Substitutions in a nanobody against a NifU-like protein

The target is the NifU-like protein of [Eubacterium] brachy, possibly a single domain of it: MGETINNIKAILDQIRPFLQRDGGDIEFVEYIEDKKTVVVKLQGACSGCPGAQMTLKGVVENVMKEALPEDVQYVEAVAF

The starting nanobody, numbered sequentially rather than by an antibody scheme: QVQLVESGGGVVQPGRSLRLSCAASGSLEFPLETGWYRQAPGKQRELVASIKGFSGKTNYADSVKGRFTISRDNSKNTMYLQMNSLKPEDTAVYYCYAREFIFDLGYVYRRENYWGQGTQVTVSS

Structure prediction before any mutation:
Amino acid sequence: MGETINNIKAILDQIRPFLQRDGGDIEFVEYIEDKKTVVVKLQGACSGCPGAQMTLKGVVENVMKEALPEDVQYVEAVAF
Amino acid sequence: QVQLVESGGGVVQPGRSLRLSCAASGSLEFPLETGWYRQAPGKQRELVASIKGFSGKTNYADSVKGRFTISRDNSKNTMYLQMNSLKPEDTAVYYCYAREFIFDLGYVYRRENYWGQGTQVTVSS
Repeated sequence: MGETINNIKAILDQIRPFLQRDGGDIEFVEYIEDKKTVVVKLQGACSGCPGAQMTLKGVVENVMKEALPEDVQYVEAVAF
Repeated sequence: QVQLVESGGGVVQPGRSLRLSCAASGSLEFPLETGWYRQAPGKQRELVASIKGFSGKTNYADSVKGRFTISRDNSKNTMYLQMNSLKPEDTAVYYCYAREFIFDLGYVYRRENYWGQGTQVTVSS
């Protein structure tokens, strides 16, 4: 549990520089173990492009699934 | 661009050990998995062992479980395959590989696979 969350955070931290090059960002919110779901907050230029949040969510979800295939299946975004 | 270079191959008698090394020329941007494949003459390339980039979970082919151990030293960008109790059927060219995501502008990404040139392992009396 705690090790999985640390791995999730490490993956997000490694993605952030690439997102920031495009004016976006991402923040860890929580991990729902029973649903294998990571909840994140998407920030920045994602709000300035129709469908950009859906594209970014999809990218992060695919990256998580390939990096932690036994622990993560879904990524969901929240708005603030 | 990352290059992988294997070393440590050679000719040994059955029952002996070898340690293969795989050095990377640079850091991967987003490492997913690294490991070893081998290809014997007339056979398809097969997975030998792998390590997941973030979890560190290892996987082994059934034919090498208990005899081979994969490890890595992140400070040296180097991965190892310790091969104990070698058998003639382990004779093959051994290739290290690495897989990563490359992120491009516009939230675009692609998967890249890198392969070494191979190192020969021959187990014969």

Every structure and effect here comes from computational prediction of the interface, not from measurement.

1. We begin with F30W and R111D. In CDR1, Phe30 rests against the target's Ile11, Gln14, Ile15 and Val63; in CDR3, Arg111 forms a salt bridge with its Glu66. The pair is predicted to render the binder less potent. No reliable pose emerges, but tryptophan may crowd the site, and aspartate could repel Glu66.

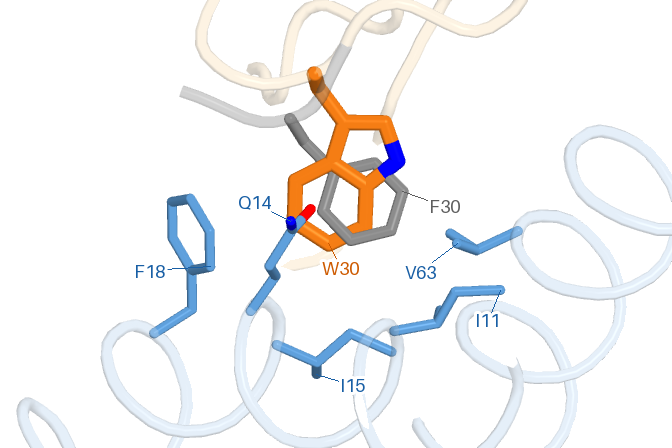
F30W near Ile11, Gln14, Ile15 and Val63, with the old side chain gray, the new one orange and target residues blue. Only one of the repeated predictions is pictured each time, with dashes for its possible hydrogen bonds; the description keeps to bonds found in a majority of the models.

2. Next come L28Q and Y107K. Leu28, in CDR1, has no lasting target contact. Tyr107, in CDR3, lies against the target's Leu19, Asp22 and Leu56, with a backbone hydrogen bond to Asp22. The sequence containing both is predicted to bind more loosely. Its placement is uncertain; lysine is plausibly a poor substitute for a ring among leucines.

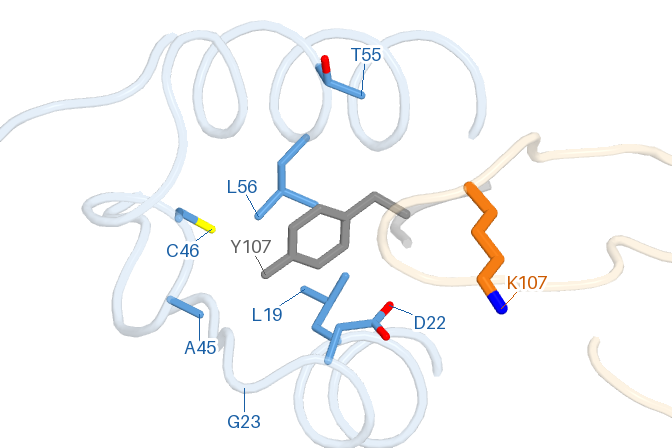
Y107K, laid onto the earlier pose, near the target's Leu19, Asp22 and Leu56.

3. L32H changes a CDR1 leucine that leans on the target's Glu66 and Ala67, while S55I changes a CDR2 serine that grazes its Asn7 and Leu68. In their presence, modelled binding appears diminished. The complex is too uncertain to read, though a polar histidine may fit less well than leucine.

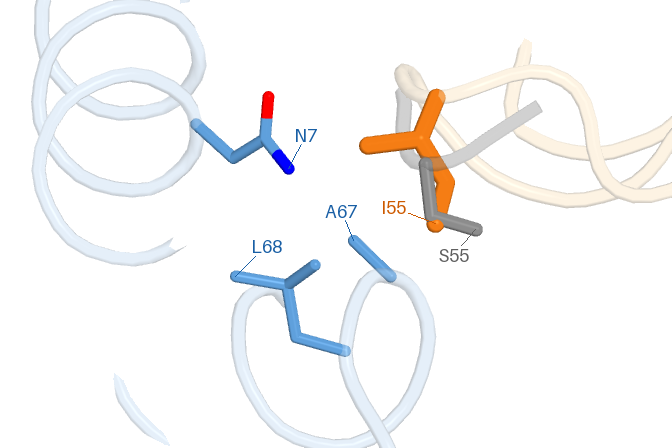
S55I near the target's Asn7, Ala67 and Leu68.

4. Consider K57V with F103H. Lys57, in CDR2, pairs with the target's Glu70. Phe103, in CDR3, covers its Phe18 and Val63 and hydrogen-bonds through the backbone to Arg21. Predicted binding under these substitutions is impaired. We have no trustworthy pose, but losing a positive charge and making a hydrophobic contact polar could both hurt.

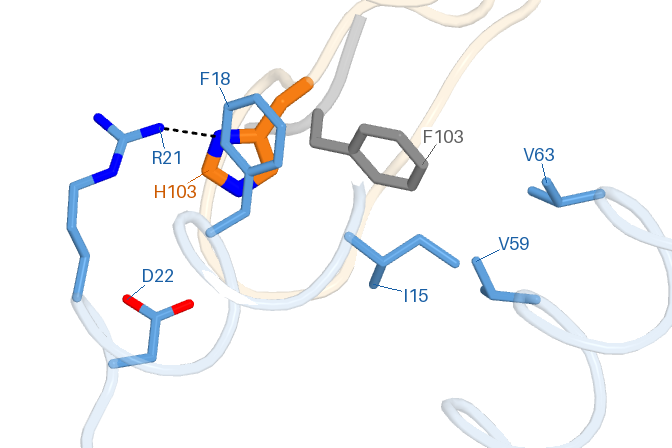
F103H near the target's Phe18, Arg21 and Val63.

5. Now take E29D and F30I in CDR1. Glu29 touches the target's Phe18 and makes a backbone hydrogen bond to Gln14; Phe30 occupies the patch around its Ile11, Ile15 and Val63. Assuming the binder acquires both, the complex is expected to be more stable, and this mutant becomes the current lead. Asp29 keeps the glutamate's contacts, while Ile30 meets the target's Gln14, Ile15 and Phe18. The binder's Phe54, Phe101 and Phe103 newly reach Ala10, Asn62 and Val59, respectively. Perhaps a smaller residue at 30 lets neighbouring loops settle closer.

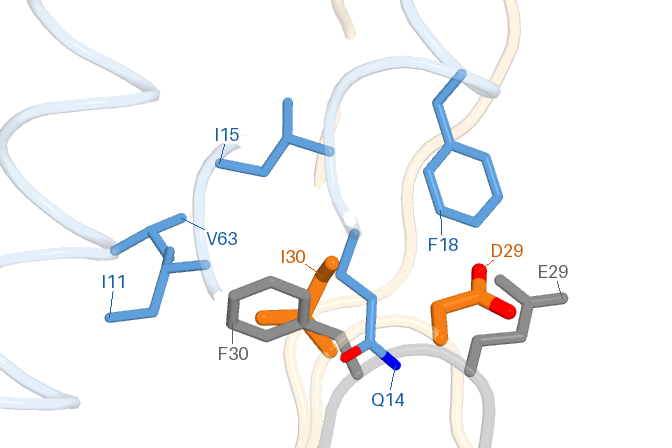
F30I and E29D near the target's Gln14, Ile15 and Phe18.

6. F54R and S55H are neighbours in CDR2. Phe54 sits on the target's Ala10, Ile11 and Gln14, and Ser55 only brushes its Asn7 and Leu68. Applied to the current lead, they yield a much looser predicted binder. No dependable pose is found; a charged arginine probably suits this largely nonpolar patch poorly.

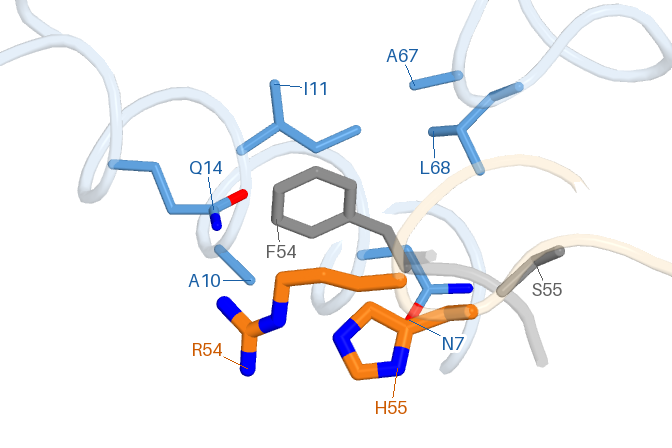
F54R and S55H near the target's Asn7, Ala10, Ile11 and Gln14.

7. We turn to D29Y and L105P. Asp29 contacts the target's Gln14 and Phe18, and Leu105, in CDR3, lies along its Arg21. Together they are predicted to render the binder more potent, and both enter the current lead. Tyr29 packs against Gln14 and Phe18, and Pro105 retains Arg21. The backbone hydrogen bond to Gln14 passes to the binder's Ile30, which gives up packing there and on Ile15. Aromatic contact, a stiffer CDR3, or both may be responsible.

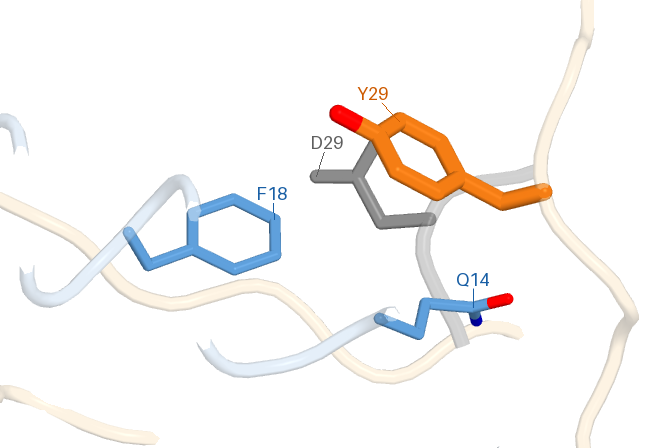
D29Y near the target's Gln14 and Phe18, with the old binder laid onto the new pose.

8. Here are K52T and F101L. Lys52, in CDR2, hydrogen-bonds to the backbone of the target's Glu66; Phe101, in CDR3, spans its Gln14, Ile15 and Val63. The sequence containing both is predicted to bind far more loosely. Thr52 has no stable contact, Leu101 shifts to Val63 and Glu66, and backbone hydrogen bonds to the target's Gln14 and Arg21 disappear. Both replacements may simply lack the reach.

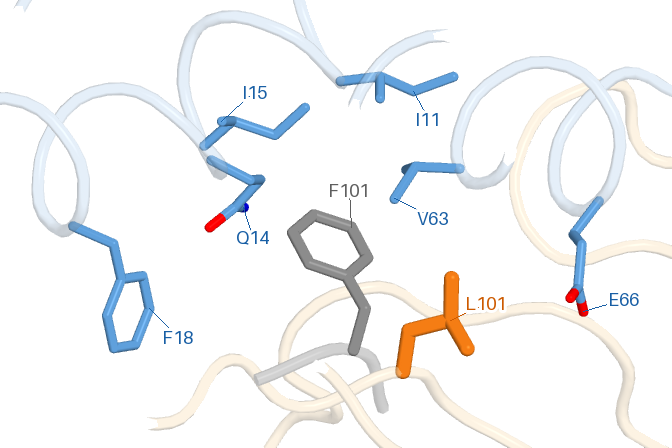
F101L near the target's Gln14, Ile15, Val63 and Glu66.

9. F101I revisits the ring spanning the target's Gln14, Ile15 and Val63, and Y109M changes a CDR3 tyrosine lying on its Val59 and Val63. In their presence, computed binding appears diminished. Ile101, like leucine, touches Val63 and Glu66, while Met109 meets only Asn62. Backbone hydrogen bonds to the target's Arg21 also go. Rings seem to cover these helical surfaces better.

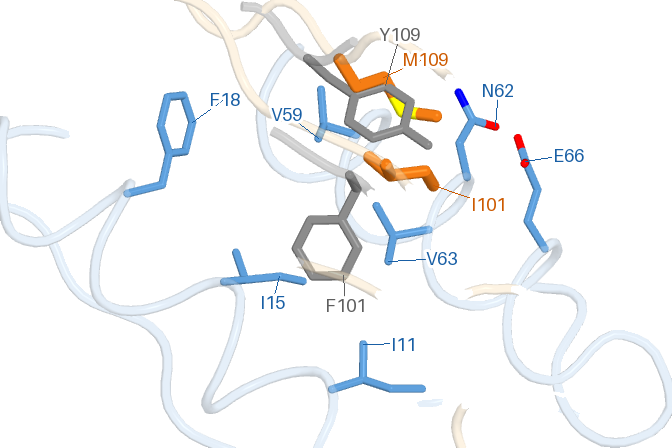
Y109M and F101I near the target's Ile15, Val59, Asn62 and Val63.

10. Y107N and R111G both fall in CDR3. Tyr107 now touches the target's Leu19, Asp22 and Cys46, and Arg111 pairs with its Glu66. Predicted binding under this pair is severely impaired. The binder cannot be placed with confidence, but losing an aromatic surface and a salt bridge together is a likely cause.

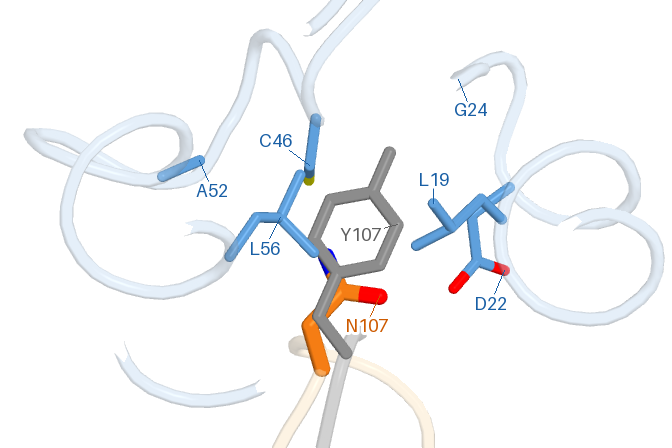
Y107N near the target's Leu19, Asp22 and Cys46.

11. Next, Y29S and F103I. Tyr29 rests on the target's Gln14 and Phe18; Phe103 covers its Ile15, Phe18 and Val59, with a backbone hydrogen bond to Arg21. With both, the complex is expected to be about as stable as before, and the current lead stays. Ser29 only skims the surface, while Ile103 keeps the packing without the hydrogen bond. New contacts from the binder's Ile30, Phe54 and Phe101 may offset the losses.

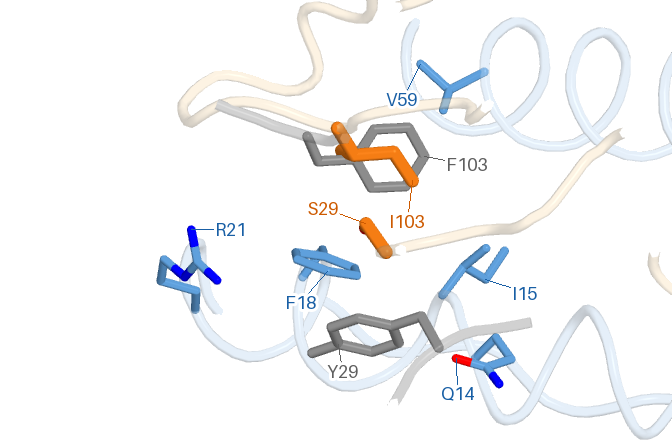
F103I and Y29S near the target's Gln14, Ile15, Phe18 and Val59.

12. Y107F removes the hydroxyl from the ring beside the target's Leu19, Asp22 and Cys46, and R111D reverses the charge facing its Glu66. Applied together, they yield a looser predicted binder. Phe107 keeps Leu19 and Asp22, adding a backbone hydrogen bond to the latter, but Asp111 makes no lasting contact and Pro105 leaves the target's Arg21. The broken salt bridge is the likelier cost.

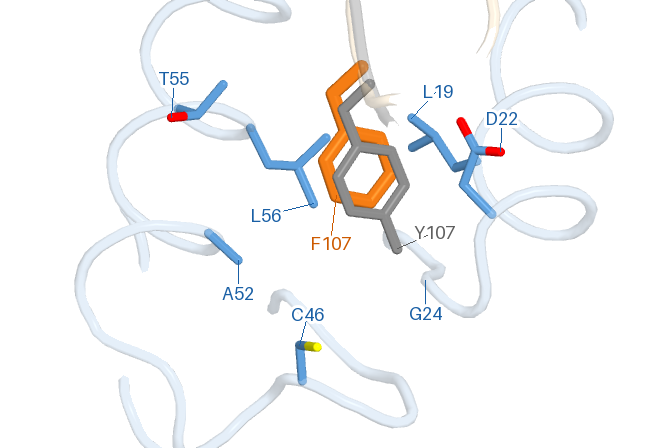
Y107F near the target's Leu19, Asp22 and Cys46.

13. Now Y107F, at the same site by the target's Leu19, comes with K57P, which replaces the lysine paired with its Glu70. They are predicted to render the binder much less potent. Phe107 contacts Leu19, Leu56 and Asp22. Pro57 still touches Glu70 but cannot form a salt bridge, and the binder's Leu32 and Phe54 lose Ala67 and Ala10, respectively. Proline may distort CDR2 as well as remove its charge at this position.

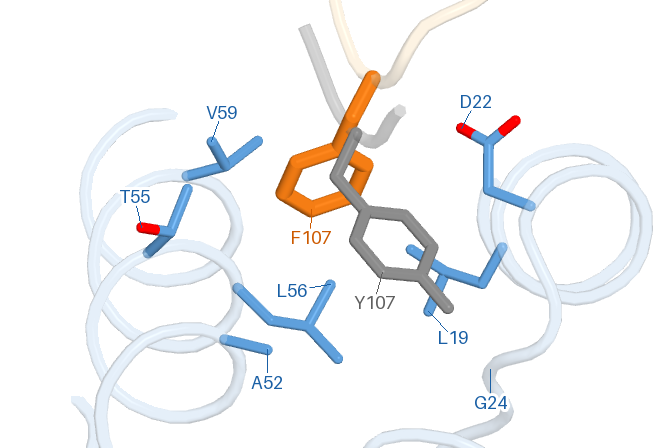
Y107F near the target's Leu19, Asp22 and Leu56.

14. S55E and K57S both alter CDR2. Ser55 lightly touches the target's Asn7, Ala67 and Leu68, and Lys57 holds its Glu70. The sequence containing both is predicted to bind much more loosely. The pose is unresolved, but making this loop more negative beside the target's Glu70 and Asp71 is probably unfavorable.

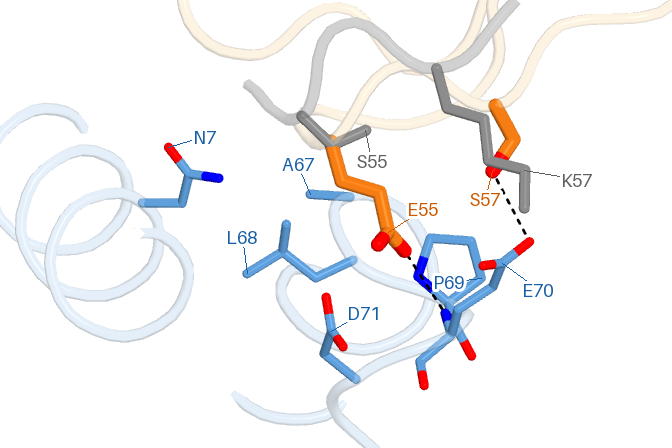
S55E and K57S near the target's Leu68, Glu70 and Asp71.

15. Take K57R with F103I. Lys57 pairs with the target's Glu70, and Phe103 contacts its Ile15, Phe18, Val59 and Arg21. In their presence, modelled binding appears enhanced, and this mutant becomes the current lead. Arg57 keeps the salt bridge, and Ile103 keeps both packing and backbone hydrogen bond. The binder's Phe101 gains the target's Phe18, and Phe54 regains Gln14. Isoleucine may leave room for Phe101, and arginine may grip the carboxylate better; we cannot separate their contributions.

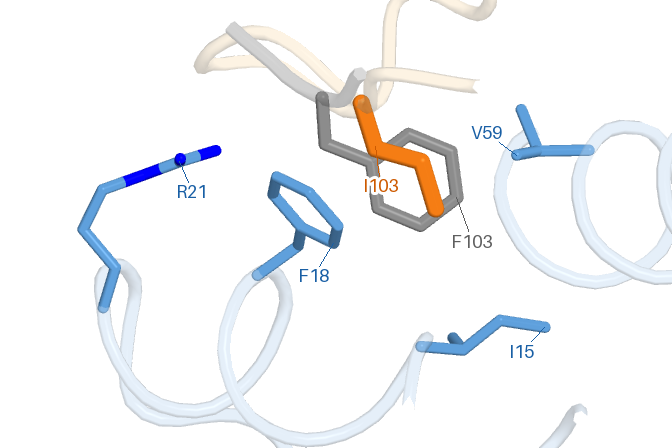
F103I near the target's Ile15, Phe18, Arg21 and Val59.

16. G106D and Y107W are adjacent in CDR3. Gly106 just brushes the target's Asp22 and Thr55, while Tyr107 sits on its Leu19 and Leu56. Predicted binding under this pair is roughly preserved, so the current lead stays. Trp107 extends to the target's Asp22, Cys46, Ala52 and Thr55 as well. Any benefit may be cancelled by placing Asp106 near the like-charged Asp22.

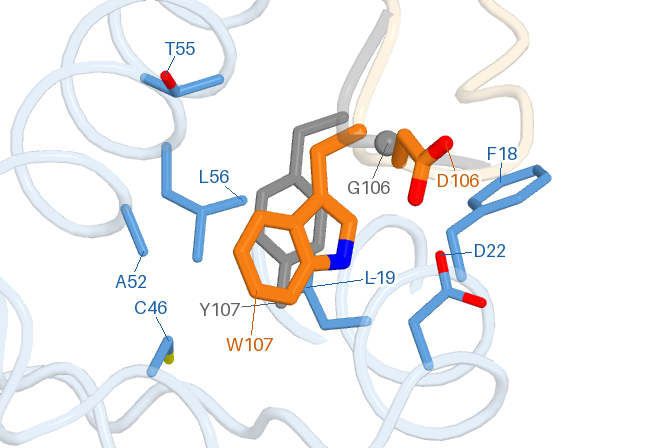
Y107W and G106D near the target's Leu19, Asp22, Cys46 and Leu56.

17. Consider K52Y and D104E. Lys52 hydrogen-bonds to the target's Glu66 backbone and touches Pro69; Asp104, in CDR3, grazes its Arg21. Assuming the binder acquires both, the complex is expected to be less stable. Tyr52 keeps only Pro69, and Glu104 remains peripheral. The binder's Arg99 gains a salt bridge to Glu66, but Phe101 leaves Gln14 and Ile15. Losing the lysine's hydrogen bond may let the binder shift.

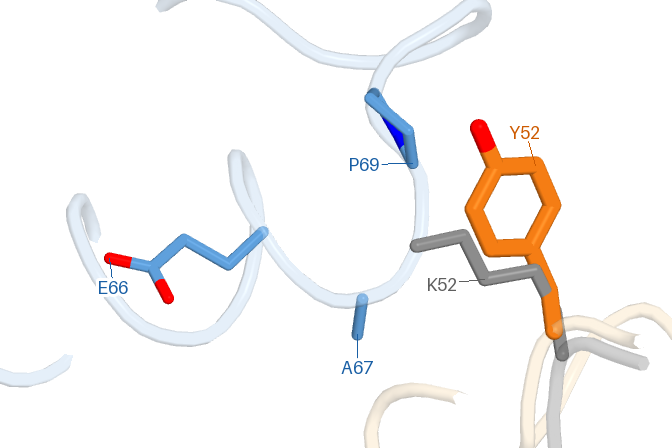
K52Y near the target's Glu66, Ala67 and Pro69.

18. K52Y, at the lysine contacting the target's Glu66 and Pro69, is now paired with Y109S. Tyr109 lies across the target's Val59, Asn62 and Val63 and hydrogen-bonds to Glu66. Applied together, they yield a looser predicted binder. Ser109 loses contact, probably being too short. Tyr52 again keeps only Pro69, and Phe101 again leaves the target's Gln14 and Ile15, suggesting that this shift follows from K52Y.

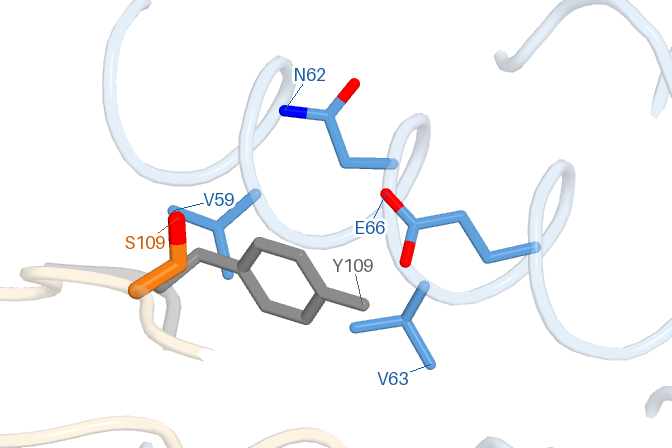
Y109S near the target's Val59, Asn62, Val63 and Glu66.

19. We come to I30L and G106A. Ile30 makes a backbone hydrogen bond to the target's Gln14, and Gly106 skims its Asp22 and Thr55. The pair is predicted to render the binder far less potent. Leu30 loses that bond and packs against Gln14, Ile15 and Val63, while the binder's Phe101 loses Gln14 and Ile15. Ala106 has no stable contact. Leucine may displace Phe101, and alanine may strain the loop.

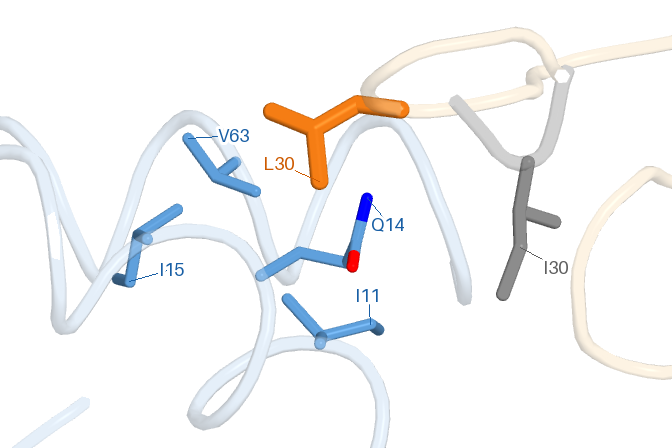
I30L near the target's Gln14, Ile15 and Val63, with the old binder laid onto the new pose.

The best design overall is mutant 15, carrying E29Y, F30I, K57R, F103I and L105P. It has a confidently modelled interface and is predicted to bind far better than the starting nanobody.

Its sequence: QVQLVESGGGVVQPGRSLRLSCAASGSLYIPLETGWYRQAPGKQRELVASIKGFSGRTNYADSVKGRFTISRDNSKNTMYLQMNSLKPEDTAVYYCYAREFIIDPGYVYRRENYWGQGTQVTVSS

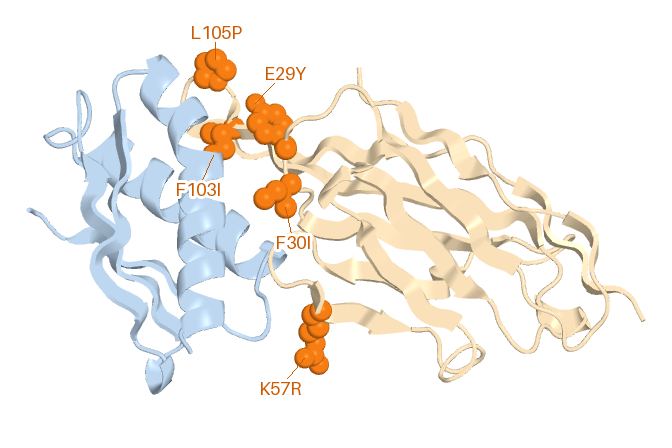
The final complex, with the target pale blue, the binder pale orange and side chains that differ from the start as orange spheres.

So what does this target want? Because substitutions come in pairs, preferences at single positions remain inferences. The predictions favor hydrophobic cover over the target's Ile15, Phe18, Val59 and Val63, supplied by aromatic rings at binder positions 101 and 109 and isoleucine at 103. They also favor a ring at 107 against the target's Leu19 and Leu56, Phe54 against its Ala10 and Ile11, and Leu32 against its Ala67. Isoleucine suits position 30, where its backbone bonds to the target's Gln14. Tyr29 and Pro105 fit alongside, though 29 appears tolerant.

Around that core, the predictions favor positive side chains: the binder's Arg57 for Glu70, Arg111 for Glu66, and Lys52 for the Glu66 backbone. They argue against removing or reversing those charges, making the hydrophobic contacts polar, shrinking the rings at 101 and 109, or placing leucine or a bulky ring at 30.